A phenylalanine on a surface loop was the most distinctive residue of this site, offering its ring to the binder among prolines, a methionine and several basic side chains. The target was a morphogenetic protein from Burkholderiales, or possibly one domain of it, and the binder was a 90-residue miniprotein. All structures and outcomes described here were computed, and none was measured at the bench.

Target sequence: MKERPILFSAPMVRALLAGSKTQTRRPLKPQPAPNHPHDGGTKWVLKDGLHVPVGSVGHLSVREKQGLRCPYGQPGDRLWVREAWRTVAEADALPPRDLNEAHRIWNEADAPHQPGAGKLRPGMFMPRWASRITLEITAVRVERLQDISREDAMAEGIVIQPDGGYGLADTTHYHATDPRQSYFSLWEAINGPGSVEANPWVWAVTFPAVGPGHG

Starting binder: MKTKRIVIYLPNKDVLDEIKEAIEEEPVLYDLEFTSEEGEDNVRLIVDVDESEAETYIDYLKEKKEQMKAFAREYFGLSEEDAKISFEIE

In silico complex, binder last:
Amino acid sequence: MKERPILFSAPMVRALLAGSKTQTRRPLKPQPAPNHPHDGGTKWVLKDGLHVPVGSVGHLSVREKQGLRCPYGQPGDRLWVREAWRTVAEADALPPRDLNEAHRIWNEADAPHQPGAGKLRPGMFMPRWASRITLEITAVRVERLQDISREDAMAEGIVIQPDGGYGLADTTHYHATDPRQSYFSLWEAINGPGSVEANPWVWAVTFPAVGPGHG
Amino acid sequence: MKTKRIVIYLPNKDVLDEIKEAIEEEPVLYDLEFTSEEGEDNVRLIVDVDESEAETYIDYLKEKKEQMKAFAREYFGLSEEDAKISFEIE
Repeated sequence: MKERPILFSAPMVRALLAGSKTQTRRPLKPQPAPNHPHDGGTKWVLKDGLHVPVGSVGHLSVREKQGLRCPYGQPGDRLWVREAWRTVAEADALPPRDLNEAHRIWNEADAPHQPGAGKLRPGMFMPRWASRITLEITAVRVERLQDISREDAMAEGIVIQPDGGYGLADTTHYHATDPRQSYFSLWEAINGPGSVEANPWVWAVTFPAVGPGHG
Repeated sequence: MKTKRIVIYLPNKDVLDEIKEAIEEEPVLYDLEFTSEEGEDNVRLIVDVDESEAETYIDYLKEKKEQMKAFAREYFGLSEEDAKISFEIE
């Protein structure tokens, strides 16, 4: 069992804490067979820690046919969440290594700016002792982005809005009828224009809902 | 198996120590073992990787470059010019 960091934005952390987010998708890097965007017969199966392609594989390189290792891990591994954070303003000049567990932590996901909270610190440099959320990986799949189901779009943190539409809990990325389109709006905000149309292969990582007092 | 050497040039040892801690835990880089070297005019993080993966790793590191430079400026008082970070495959 291995533990690795994973970075989430504040809206995604709020979705984790609300219990609505039980999946996350991240692009494969590099993309398999980038010159063959239409490979609808290829499936990926997990075998001995590698995702091995089956079905239509003739367009894949020898290396890709041997299997892909997910950088986030495999079922049974854990992910500890990095997120945007602050500590006391008096410590704003201190790098993370000069902080300790006695320093108060504010996470950007919990609240807007509070008195005494210092400058925003990027999650990339969040030390492990400051992390409050640990996710256990229960499944990892390799899928085309556009193959996401309605149920899986909801598992990414898209929720039903009061008017019956779909979006994040803060009402952004709204779509009146289709949670997949809501999720695609979120994806493009993160990965840039055209990133949905590219229909990349993604790691779809599944984990249990975060419960009260779990971290 | 053929390897390539990725070199990350950094402004000073204090910046290097913080960057090393942050990048060694990144998921794409998790299993890599970076070593540090101090030269007369620079400090470096070095890792040997499978040749077939070297461009993927260096592209990933380049995506993090602006955060690394901002970190060096904010916490170590470096100017934009002194917060130089560059990447090479040797």

That phenylalanine, F125, initially met I19 and A22 from the binder's first helix and F71 from its second. The second helix also ran past the target's M124, K29 and R63, while P27, in a binder loop, rested against the target's P5, P71 and Y72.

The first variant combined E18A and E63H, and it ranked worse than the starting design. E18, in the first helix, had made a salt bridge and a backbone hydrogen bond with the target's R97, and E63, in the second, had paired with the target's K29. Both negative charges were removed and the complex could no longer be modelled reliably, but the two losses could not be weighed separately.

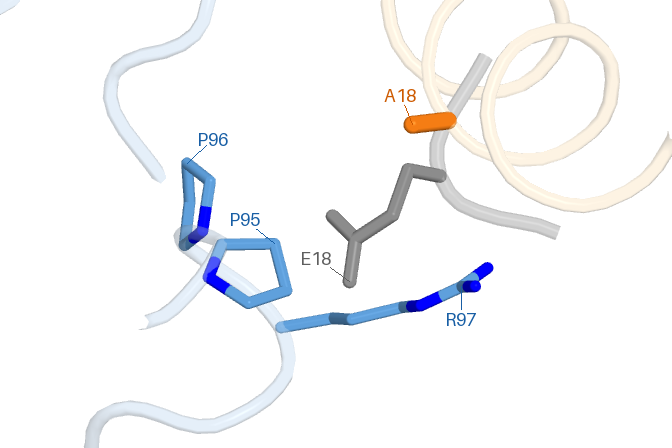
E18A is shown near the target's P95, P96 and R97, with the old side chain in gray, the new one in orange and target residues in blue. Here and below, any dashes link polar atoms that lie close in one sampled model; only those that persist from model to model count as bonds in the text.

With A22E and D31A, computed binding went down. A22 had lain against the target's F125, its backbone hydrogen-bonded to R82, whereas the binder's loop residue D31 only grazed the target's R4. The variant's placement was uncertain. A glutamate may have been too large and polar beside the ring, although D31A could have contributed.

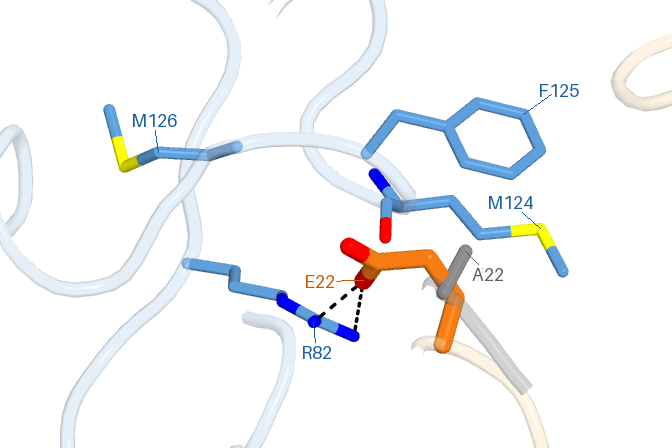
A22E is shown with the target's R82, M124, F125 and M126.

K64F, in the second helix, ranked far better and became the best design so far. Both side chains contacted the target's M124, but an aromatic ring probably made a better partner for methionine than a flexible, charged lysine. The binder's Q67 also gained contact with the target's P122 and a hydrogen bond to the M124 backbone, and its Y60 reached K29. Meanwhile, the binder's A22 and E26 lost their links to the target's R82.

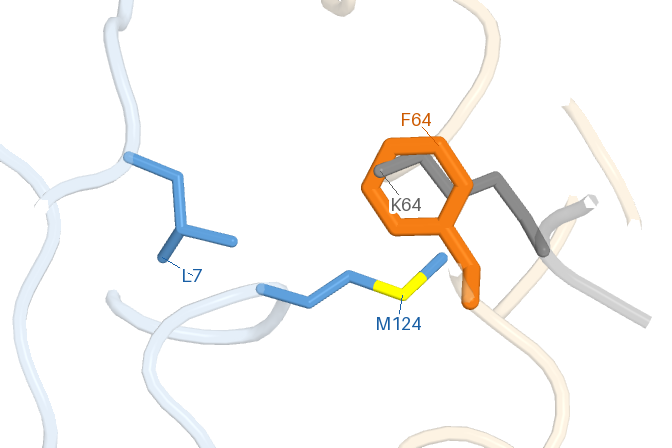
K64F is shown beside the target's L7 and M124.

On that background, P27I, Y60S and Y75E together were expected to reduce affinity sharply. P27 had nestled among the target's R4, P5, P71 and Y72, while Y60 and Y75, in the second helix, had leaned on K29 and R121. No dependable binding mode remained. Three rings had been removed at once, so no single mutation could be blamed.

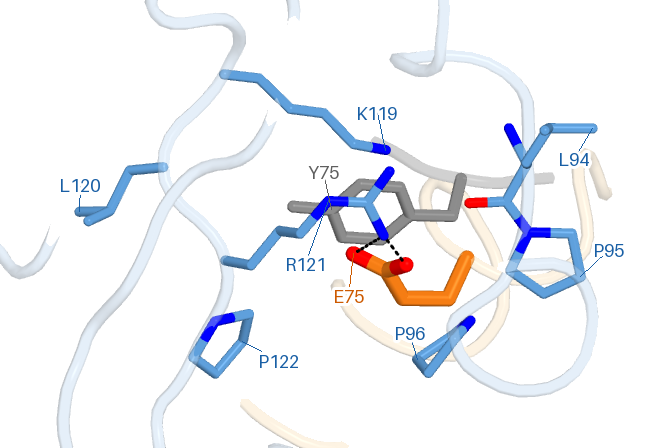
Y75E is shown with the target's L94, P95, P96 and K119 through P122.

E18F alone ranked far worse than the K64F design. It gave up the salt bridge to the target's R97, and the model found no convincing arrangement for the complex. The new ring may also have lacked room, since the binder's F71 had occupied the nearby P96 and F125 surface from the start.

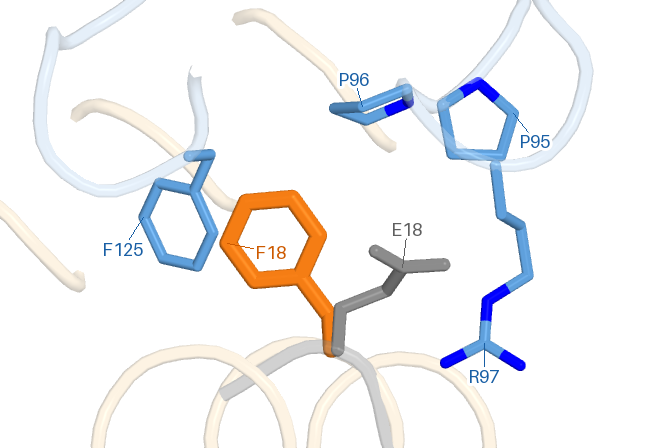
E18F, overlaid on the earlier design's pose, is shown with the target's P95, P96, R97 and F125.

Computed binding went down with E25D, in the first helix. Like the glutamate, the shorter aspartate touched the target's P5 and formed a salt bridge with R82, and the binder even recovered contacts at A22 and Y75. The contacts therefore did not explain the decline, though aspartate's lower helix propensity might have mattered.

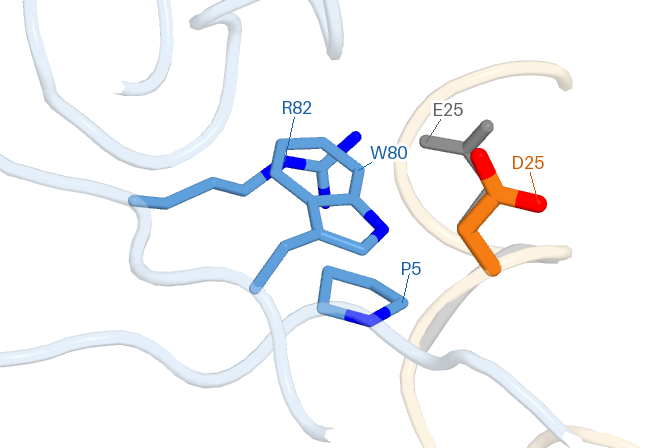
E25D is shown with the target's P5, W80 and R82.

The pair E63D and F64W ranked far worse. E63 had formed a salt bridge with the target's K29, and F64 had rested on M124. The variant could not be placed with confidence. A shorter acid might have fallen short of the lysine, or the bulkier indole might have fitted poorly.

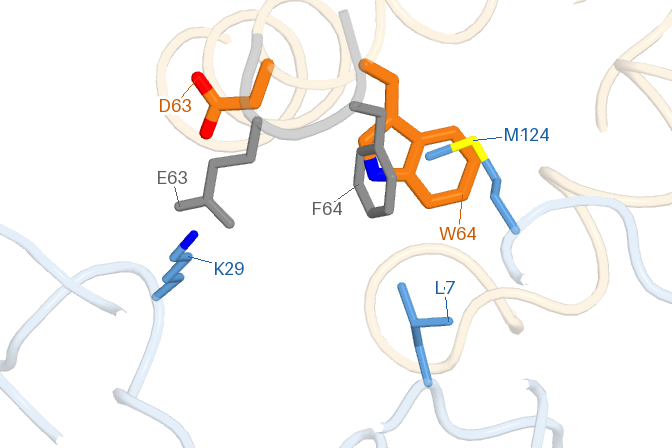
F64W and E63D are shown with the target's L7, K29 and M124.

F64M on its own was expected to reduce affinity greatly. The phenylalanine's contact with the target's M124 gave way to an ill-defined interface. Since methionine is also hydrophobic, this suggested that position 64 needed the shape and rigidity of a phenyl ring as well as a nonpolar surface.

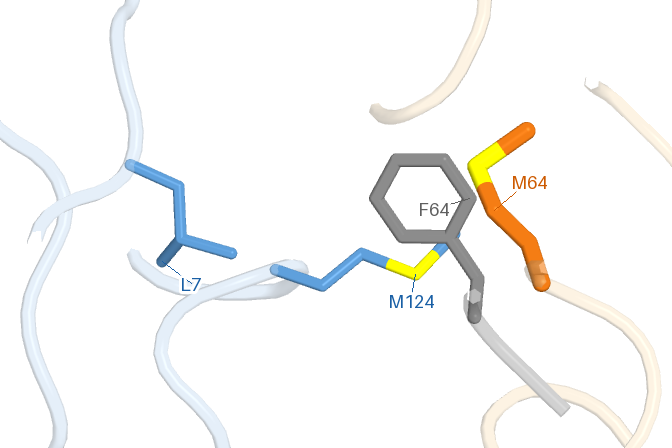
F64M is shown beside the target's L7 and M124.

Combining E18F, K69E and F71V sent computed binding up steeply, and this variant became the best design so far. F18 exchanged the R97 salt bridge for contact with the target's P96 and F125, the residues F71 had covered. The smaller V71 sat against P122 and F125, the binder's M68 shifted from M124 to F125, and its Y75 gained P95 and P96. Position 69 had no persistent target contact with either side chain. Because E18F alone had ranked far worse, the likeliest reading was that valine made room for the incoming ring, though a contribution from K69E was not excluded.

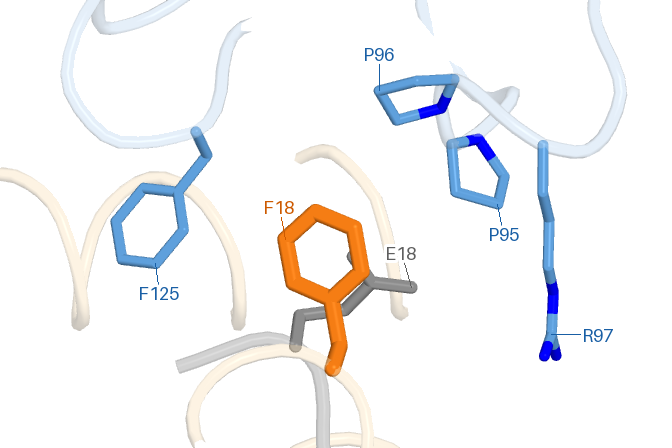
E18F is shown among the target's P95, P96, R97 and F125.

D31K ranked far worse than that design. The loop aspartate had by then formed a salt bridge with the target's R69, whereas lysine found no lasting partner, and the binder's Y75 lost its hydrogen bond to R121. Placing a positive charge near an arginine plausibly turned attraction into repulsion.

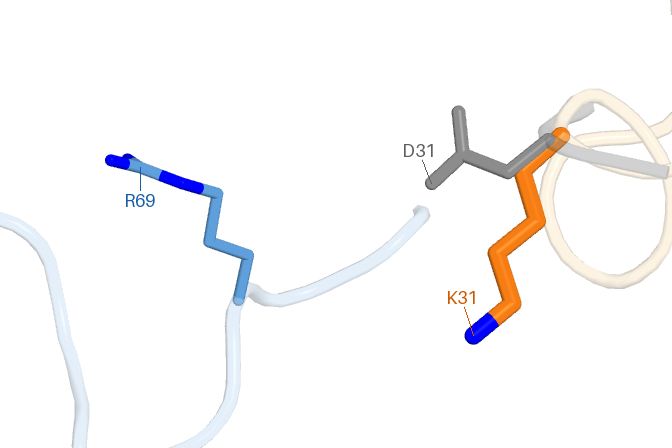
D31K is shown with the target's R69.

P27Y with Q67N brought a large drop in computed binding. P27 had fitted against the target's R4, P5, P71 and Y72, and Q67 had touched P122 and F125 while hydrogen-bonding to the backbone of G123 and M124. The resulting complex was too uncertain to interpret. Tyrosine may have overfilled the proline's niche, but its effect was not separated from that of the shorter amide.

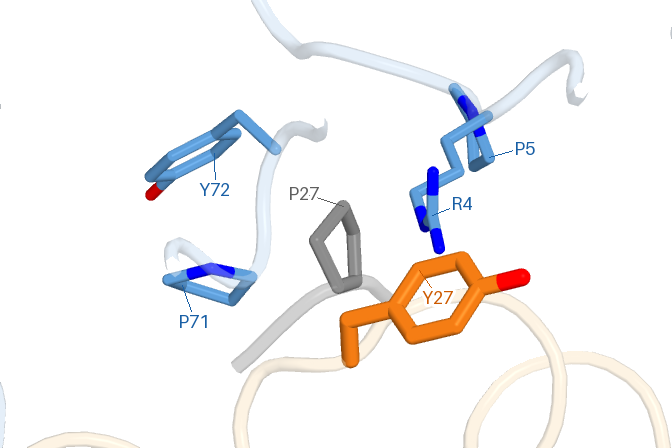
P27Y, superimposed on the earlier design's pose, is shown with the target's R4, P5, P71 and Y72.

I19S, in the first helix, was expected to reduce affinity markedly. Isoleucine had pressed against the target's F125, and with serine the binder had no well-defined position. A small hydroxyl side chain presumably could not replace that hydrophobic cover, and it may also have loosened the binder's own fold.

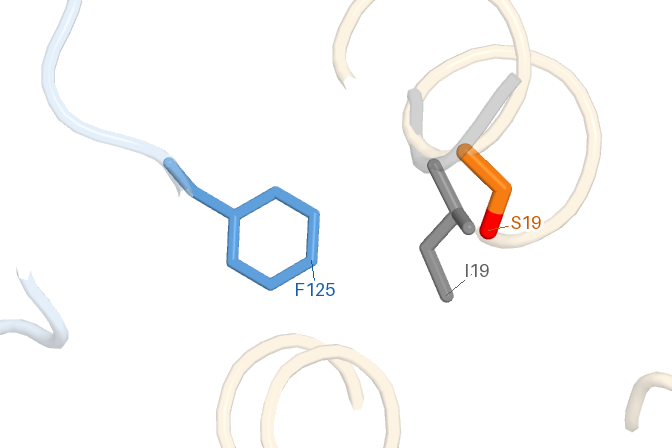
I19S, laid onto the earlier design's pose, is shown beside the target's F125.

D50P and Q67D together ranked better and were carried forward as the best design so far. Position 50, in the binder's third strand, went from no stable contact to brushing the target's R63. D67 stayed against P122 and F125 but lacked the glutamine's backbone hydrogen bonds, which were evidently dispensable here. The contacts offered no clear reason for the gain. Proline might have stiffened the binder, or aspartate might have suited the basic surroundings.

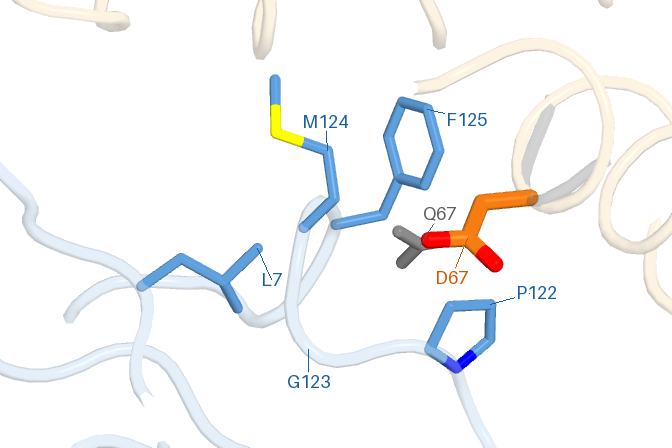
Q67D is shown with the target's L7, P122, G123, M124 and F125.

The variant carrying Y60Q, E63Y and Y75W ranked far worse. Q60 replaced the tyrosine's nonpolar contact with the target's K29 by a hydrogen bond, and Y63 lost the glutamate's faint contact with that lysine. W75 spread onto L94 and F125 but no longer hydrogen-bonded to R121. The binder's E25, V28 and T56 also lost contacts with P5, K29 and P30, respectively. The tryptophan's broader reach apparently did not offset these losses, whichever mutation caused them.

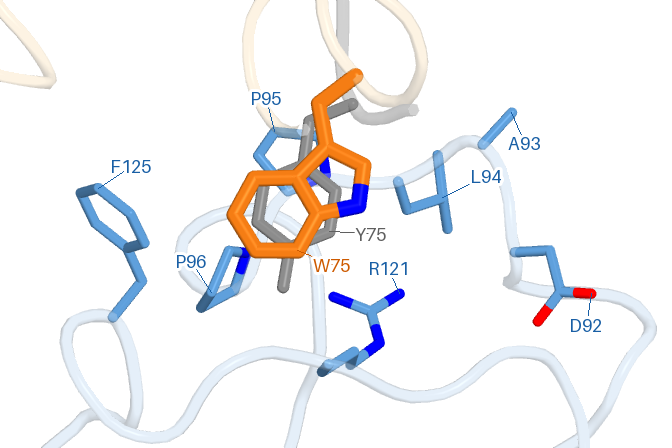
Y75W is shown with the target's D92 through P96, R121 and F125.

With P27G, computed binding fell a long way. The proline had sat against the target's P5, P71 and Y72, and the glycine variant yielded no trustworthy complex. Glycine removed the ring and freed the loop's backbone, so both fit and rigidity may have suffered.

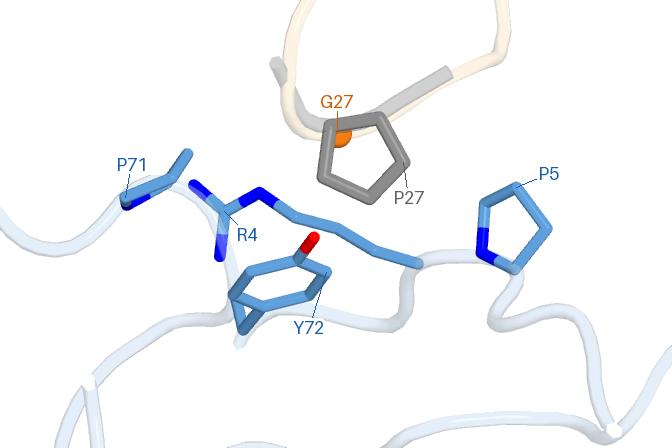
P27G, overlaid on the earlier design's pose, is shown with the target's R4, P5, P71 and Y72.

The best design overall carried E18F, D50P, K64F, Q67D, K69E and F71V, and it ranked far better than the start, with a confidently predicted interface.

Final binder: MKTKRIVIYLPNKDVLDFIKEAIEEEPVLYDLEFTSEEGEDNVRLIVDVPESEAETYIDYLKEFKEDMEAVAREYFGLSEEDAKISFEIE

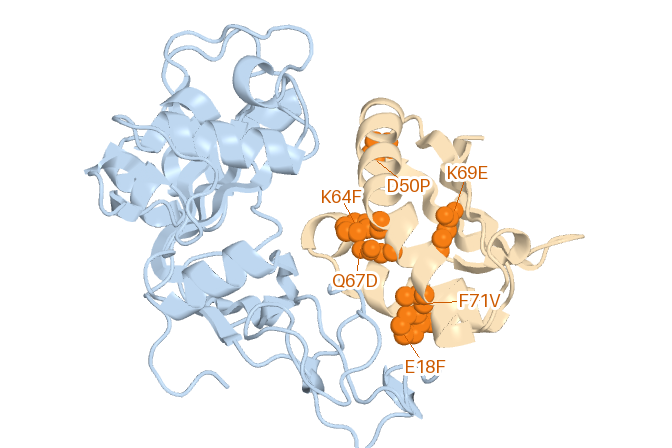
The final complex is shown with the target in pale blue, the binder in pale orange and the side chains that differ from the start as orange spheres.

The predictions favored a closely fitted hydrophobic cover for the target's F125, built from the binder's F18, I19, A22, M68 and V71, with the ring at 18 accompanied by a smaller residue at 71. They preferred phenylalanine at 64 against the target's M124, and proline at 27 against its P5, P71 and Y72. Tyrosines at 60, on the target's K29, and at 75, on P95, P96 and R121, also stayed, although they were only ever changed alongside other mutations.

Around the edge, the best model paired binder acids with target bases: E25 with R82, E53 with R63 and E74 with K119. The changes to avoid, by these predictions, were a positive charge at 31, a shorter acid at 25, a small polar residue at 19, flexible replacements at 27 or 64, and phenylalanines at both 18 and 71.